Biochemist: The target is a PqqD family protein from Kitasatospora, and its site mixes arginines, hydrophobic side chains and exposed strand edges. How does a minibinder satisfy charge, grease and backbone at once?

The target sequence is: MLTDDSARPVRSLHVRVRVFGDVVLLGSASRQSFELSEPAALLWRMLDGRHSVHALCRDFGAEYGLTAQEVREDVLEVLASFVEAGLVDDAGPGTVARGHRTADTEQT

The starting binder, of 87 residues, is: MSEEKLERLREELRKLGEIREEGLEERKGIKVYPFDVYPKNLGITYDINVIERPNGSYKIDVYYPYSTEANDRMADEVLERLARVLQ

Backbone model:
């Protein structure tokens, strides 16, 4: 279970992503779609298989000016929903991290 | 986007490998052009979303299964090629 702080949640290989401002995940096996809230989408992007639950809570909390302890229960709840939906796995030994890159033409 | 610009995106991606498209998807004025690209000699697929905002600006979002040095370089090349077309 992903309640272990040393667990490393990772995006499933069988999920496609679409972005319409909101992030939508498409499970290929289930043929279901899952629309993510902004905080859930942030967490999803972090799940490359290289970050422990402890590190996820720390970094997720930092985005909102909160401590890891303050967000831990919420992070675990979202991760559990991802696992239940088949969107996330626990990274085993030898799991290669998932890749993601983005570029934007909008001026800063 | 214009059909001419879309065809230029296709041309750039085809230089990298076989492509598949799922067609334009639109919600709330945002248009997404999804592509799969199968680069030569890498053995993986890149899930690419070219995202057109109502103001005409673009975002490119690329997911791939394995973050290795070679795969990361190809992802960066995908971004660079598509960004040049979309400028």

Structural biologist: Every structure here, and every gain, loss or tie, is a computational estimate rather than a measurement. Each trial is compared with the reference, the best design so far.

Biochemist: What do Y64L and Y66K do to the starting binder?

Structural biologist: Computed binding goes down. In the binder's fifth strand, L64 keeps the backbone pairing with target G99 but loses tyrosine's contact with H100 and hydrogen bond to R101. In the following loop, K66 gives up the hydrophobic contact with target L13 and V96. Either loss could matter.

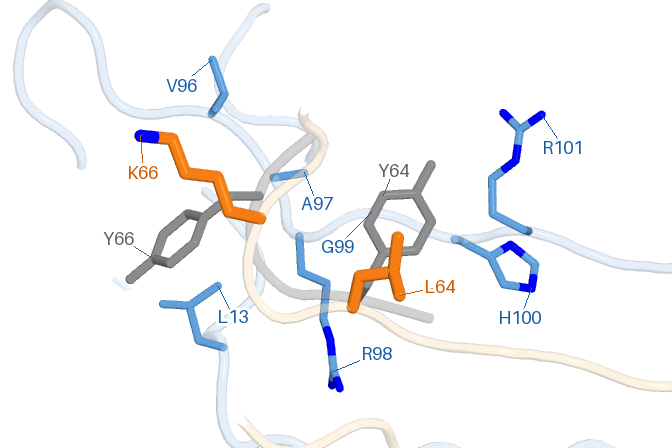
Y64L and Y66K near target L13, V96 and G99 to R101, with old side chains gray, new ones orange and target residues blue. In every panel, a dashed line is a polar contact in that particular model; the text follows the consensus of the predictions, so the two can differ.

Biochemist: And R27H with D61E?

Structural biologist: Computed binding goes up, so both changes enter the reference. H27, in the second strand, still lies against target F20, though arginine's salt bridge to E35 is gone. In the fifth strand, the longer E61 keeps the hydrogen bond to target H100 and also reaches V19. Binder N49 gains a hydrogen bond to that valine's backbone. The extra reach may help, but the changes cannot be credited separately.

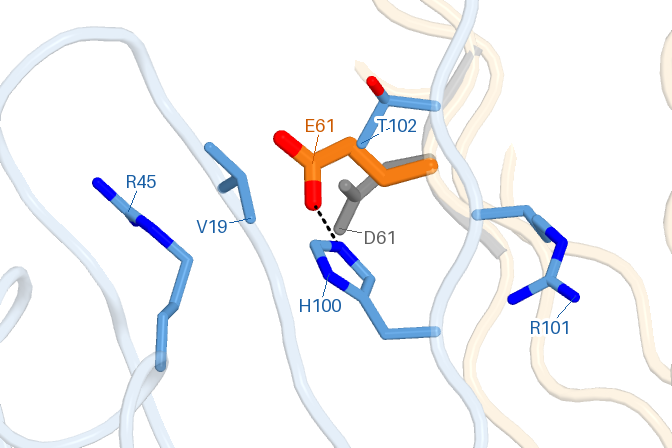
D61E with target V19, R45 and H100.

Biochemist: Next, N49E and K59S?

Structural biologist: They bring computed binding down. E49, in the fourth strand, gains a salt bridge to target R18 but loses its hydrogen bond to the V17 backbone, while binder D47 loses its bonds to both. The new acid may simply displace its neighbor. S59 settles against target D104.

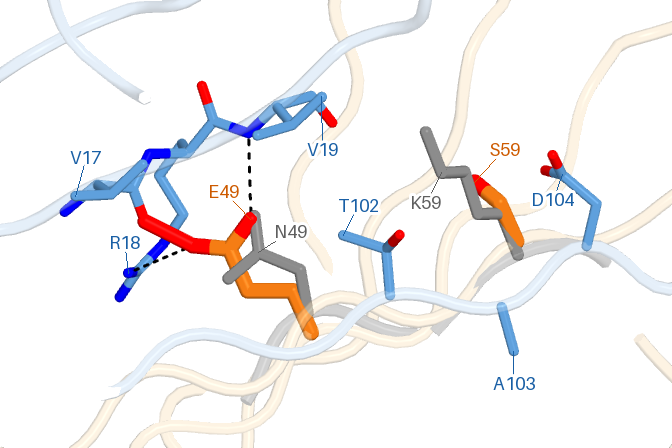
N49E and K59S with target V17 to V19 and D104.

Biochemist: What about K28F and Y66L?

Structural biologist: Computed binding goes down sharply, and the complex cannot be modelled reliably. In the reference, loop residue K28 only grazes target V23, while Y66 covers L13 and V96. Leucine may be a poor substitute for the ring, but no new contacts can be read.

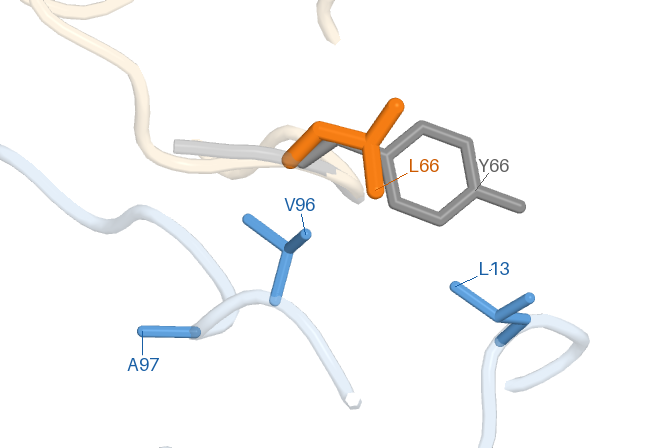
Y66L with target L13 and V96.

Biochemist: How do N49V and P65W fare?

Structural biologist: Computed binding goes a long way down. Valine lacks the amide that bonds to the backbone of target V17 and V19, and binder D47 again loses its bonds. W65 leans on target L13, which the loop proline only brushed, apparently without compensating.

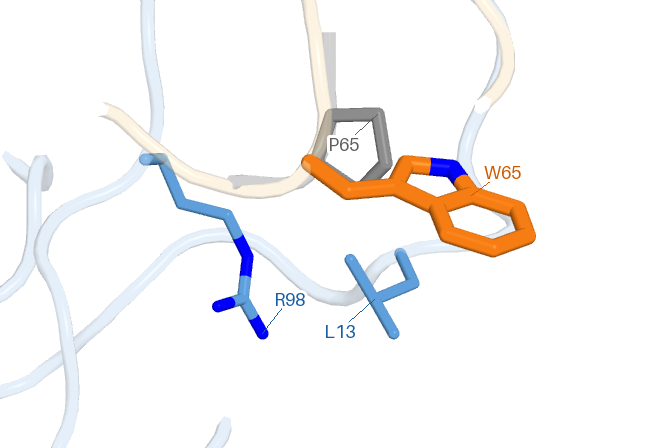
P65W with target L13 and R98.

Biochemist: And D72W with D76V?

Structural biologist: Down goes computed binding, steeply, with no trustworthy arrangement of the chains. Both aspartates, on the binder's second helix, form salt bridges with target R101. Hydrophobic replacements would leave that arginine without its charge partners.

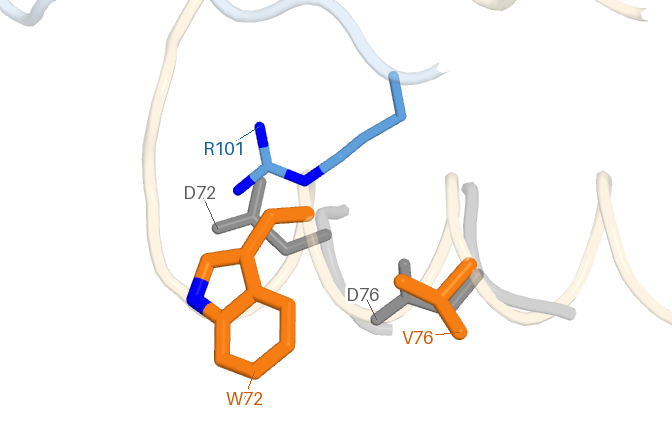
D72W and D76V with target R101.

Biochemist: What happens with E22D and I30V?

Structural biologist: Computed binding stays about level, and the reference stands. The binder's loop acid still bridges target R16 and R18, and V30, in the third strand, still meets F20. Both shorter side chains seem able to do the same jobs.

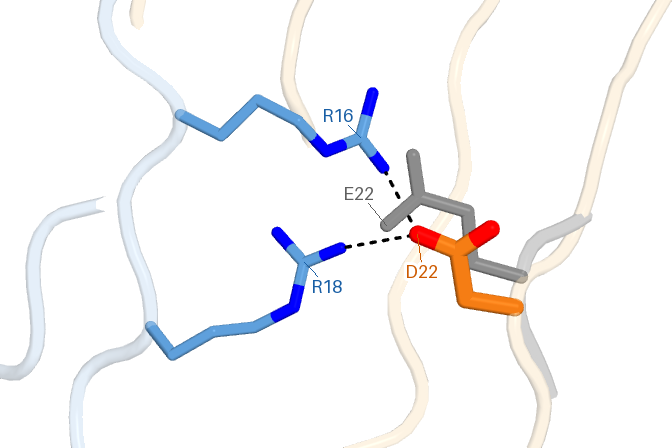
E22D with target R16 and R18.

Biochemist: D47K and Y66H?

Structural biologist: That pair sends computed binding far down. D47, in the fourth strand, bonds to the backbone of target V17 and pairs with R18. Lysine does neither, and brings a positive charge near target R16. H66 loses target L13 and only skims V96.

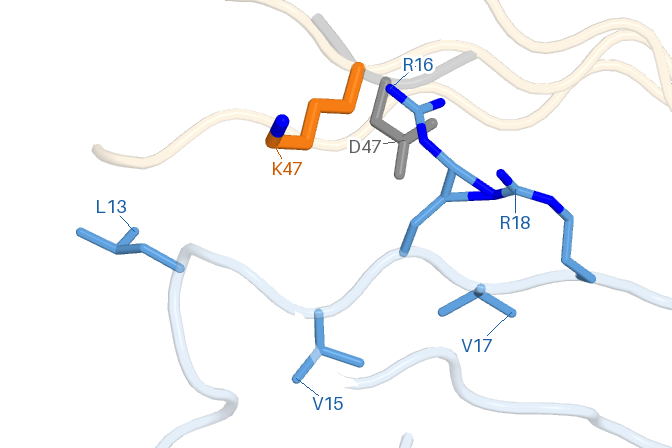
D47K with target R16, V17 and R18.

Biochemist: How about E25D and Y66M?

Structural biologist: Computed binding goes down. D25, in the second strand, keeps the salt bridge to target R18 and the contact with F20, but no longer lies along the arginine. M66 holds target V96 without L13. Both changes shrink the contact surface, which may explain the decline.

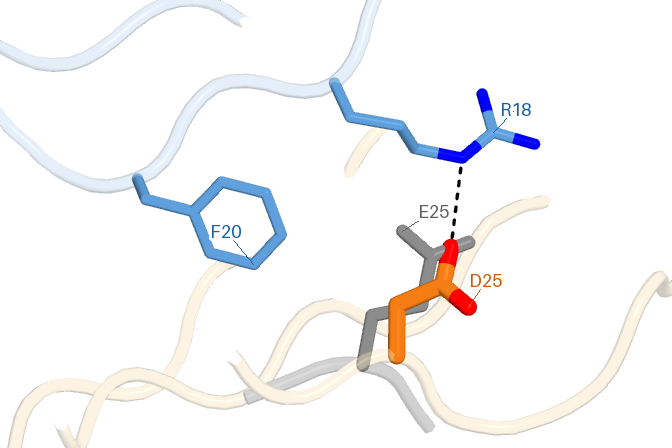
E25D with target R18 and F20.

Biochemist: And I30T with D72P?

Structural biologist: Computed binding goes down heavily, and the binder's placement is uncertain. Threonine would put a hydroxyl where isoleucine meets target F20. Proline removes a partner of target R101 and could distort the helix.

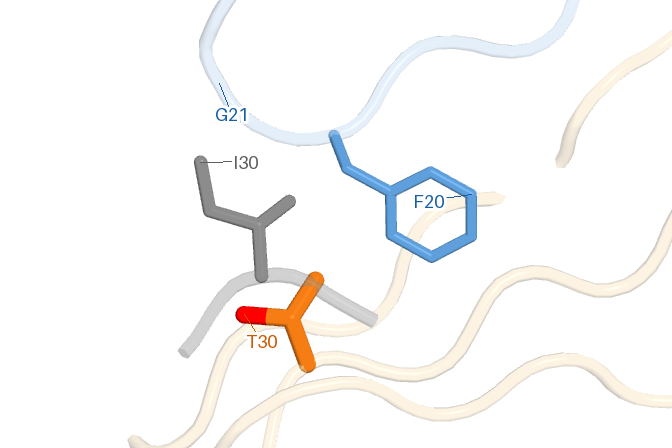
I30T with target F20 and G21.

Biochemist: What if D72P comes with L79R?

Structural biologist: Computed binding again goes far down, with no dependable model. In the reference, helix residue L79 rests against target R101, T102 and A103. Arginine there would add positive charge near R101 just as an acid is removed, so repulsion is plausible.

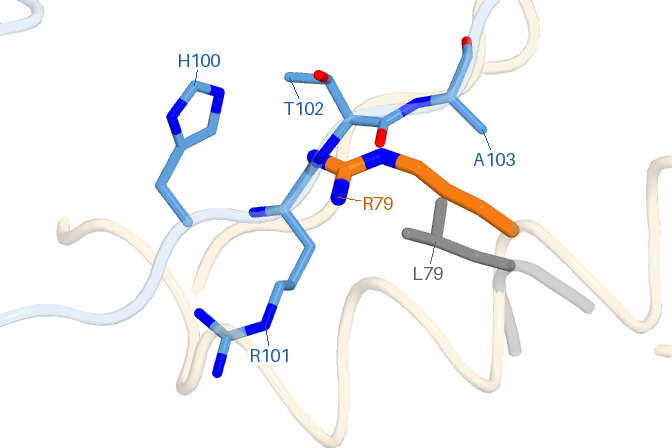
L79R, laid onto the earlier design's pose, with target H100 to A103.

Biochemist: Then D47F and Y63S?

Structural biologist: The result is a large step down in computed binding. F47 loses the bonds to target V17 and R18 and hardly touches anything. In the fifth strand, S63 keeps a hydrogen bond to target H100 but lacks the ring that covered R11, V17 and H100.

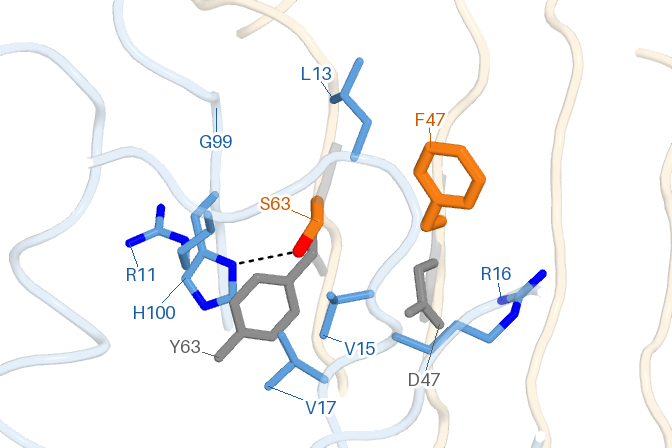
Y63S and D47F with target R11, R16, V17 and H100.

Biochemist: What comes of K59L and Y64H?

Structural biologist: Computed binding goes down markedly. L59 makes firmer contact with target D104, but sets a hydrocarbon beside an acid. H64, like the earlier leucine, keeps target G99 while losing H100 and the hydrogen bond to R101. That suggests a ring alone cannot replace tyrosine's reach and hydroxyl.

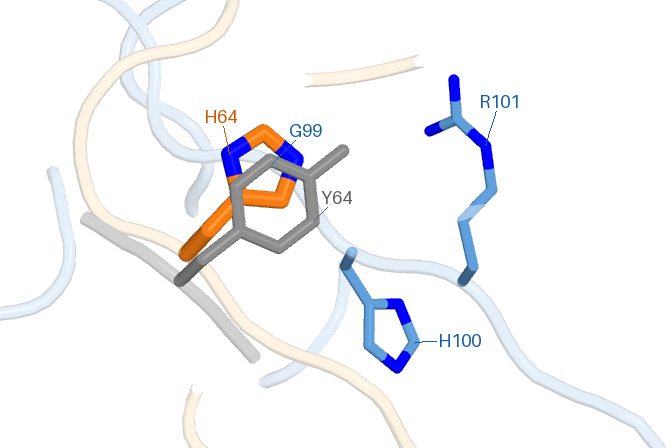
Y64H with target G99, H100 and R101.

Biochemist: And E25D with D72E?

Structural biologist: Computed binding goes down a great deal, although both charges survive. D25 again lies less closely along target R18, and E72 still bridges R101. Binder K59 and E61 both approach target R45, one with a repelling charge and one with an attracting charge. The contacts do not explain so large a fall.

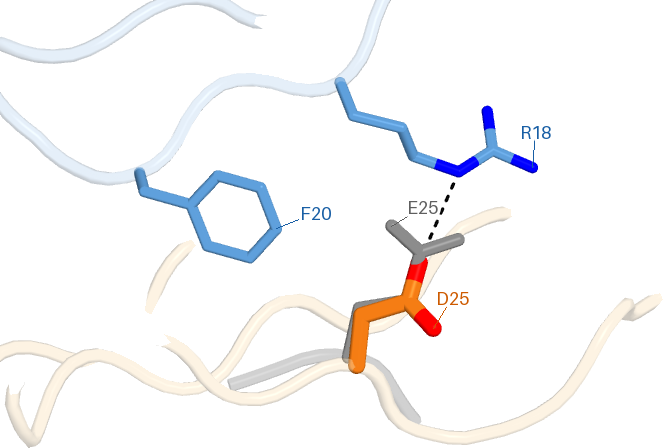
E25D with target R18 and F20.

Biochemist: What of D47Y and Y64A?

Structural biologist: They take computed binding far down and leave the modelled complex in doubt. Tyrosine cannot supply D47's charge to target R18, and alanine is too short for Y64's contacts with target H100 and R101. Separate parts of the interface probably weaken together.

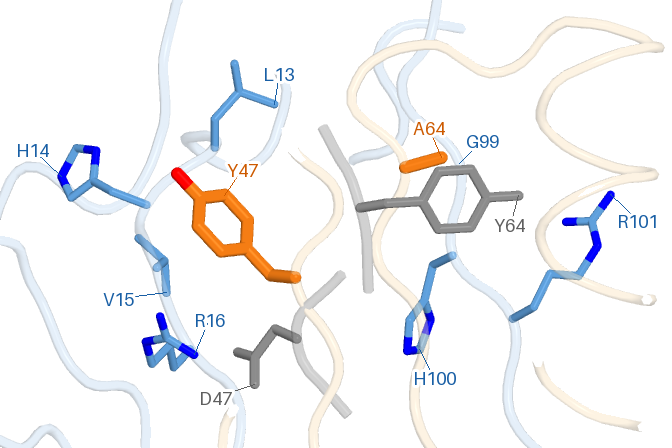
Y64A and D47Y with target R16, H100 and R101.

Biochemist: N49D and V78I?

Structural biologist: Computed binding goes down. Helix position 78 has no lasting target contact either way. D49 stays against target R18 but, lacking an amide to donate hydrogen bonds, releases the V17 and V19 backbone. Binder D47 loses its bonds too, as with glutamate and valine at 49, so N49 may help position it.

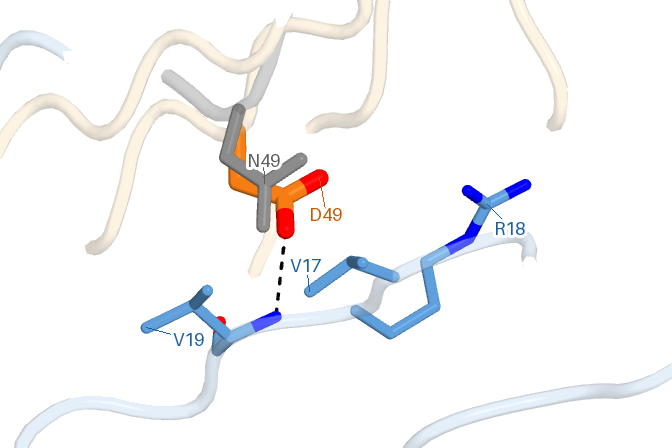
N49D with target V17, R18 and V19.

Biochemist: How does S57N do with P65Y?

Structural biologist: Computed binding goes down substantially. N57, in the fifth strand, loosens the contact with target E106, and binder R53 loses its salt bridge there. Y65 reaches target L13, as tryptophan did. Proline may help shape this loop, though neither ring appears as a lone change.

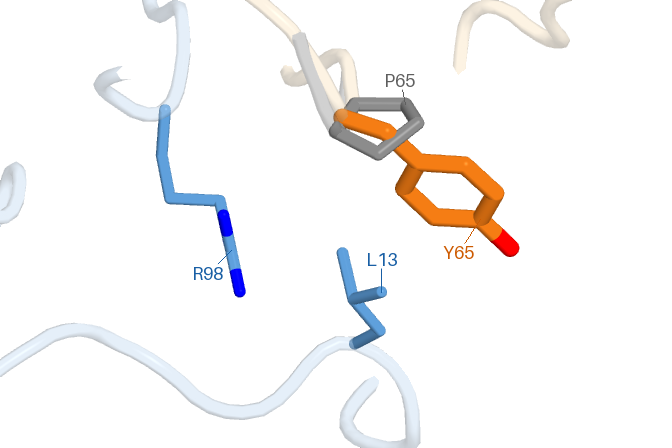
P65Y with target L13 and R98.

Biochemist: And R53N with Y58H?

Structural biologist: Computed binding goes up, and this becomes the reference. N53, in the fourth strand, gives up arginine's salt bridges to target D104 and E106, while H58, in the fifth, keeps the backbone hydrogen bonds to T105. The contacts do not account for the gain, but those bridges appear dispensable.

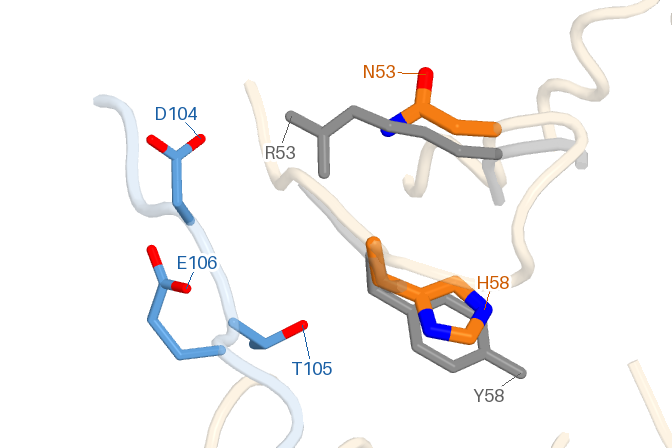
Y58H and R53N with target D104, T105 and E106.

Biochemist: What about H58Y with P65A?

Structural biologist: Computed binding goes down. The restored tyrosine keeps the bonds to target T105 and adds contact with Q107, while A65 is as peripheral as proline was. A looser loop could be responsible, but so could the tyrosine.

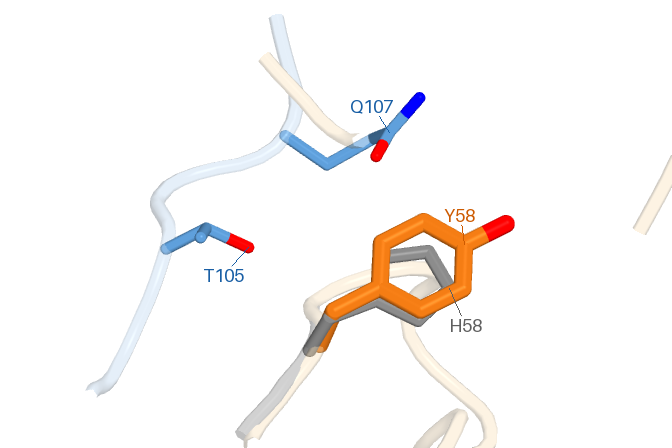
H58Y with target T105 and Q107.

Biochemist: Which design is best overall?

Structural biologist: The one carrying R27H, D61E, R53N and Y58H. Its computed binding is far above the start's, and its interface is predicted with confidence.

Its sequence is: MSEEKLERLREELRKLGEIREEGLEEHKGIKVYPFDVYPKNLGITYDINVIENPNGSHKIEVYYPYSTEANDRMADEVLERLARVLQ

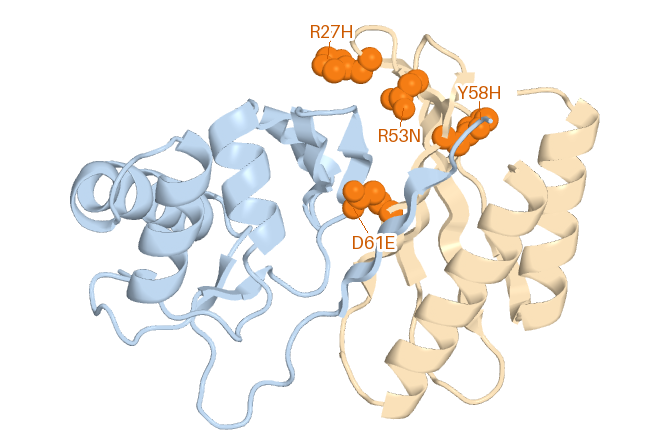
The final complex, with the target pale blue, the binder pale orange and side chains that differ from the start as orange spheres.

Biochemist: So what does this target want from a binder?

Structural biologist: The predictions favor a strand, binder residues 58 to 64, paired with the target backbone from G99 to T105. Along it and the next loop they favor E61 reaching target V19, R45 and H100, with tyrosines at 63, 64 and 66 covering the target's V17, H100 and L13 surfaces. Acids at binder 22, 25 and 47 meet target R16 and R18, and those at 72 and 76 meet R101, with L79 alongside. Binder N49 offers an amide to the backbone of target V17 and V19, while H27, I30 and V32 surround target F20.

Because the changes come in pairs, individual preferences remain inferences. Shorter equivalents look tolerable at 22 and 30, but keeping a charge or adding a salt bridge guarantees nothing. The predictions argue against replacing those tyrosines, N49 or P65, stripping acids from beside the target's arginines, bringing positive charge toward them, or putting proline in the contacting helix.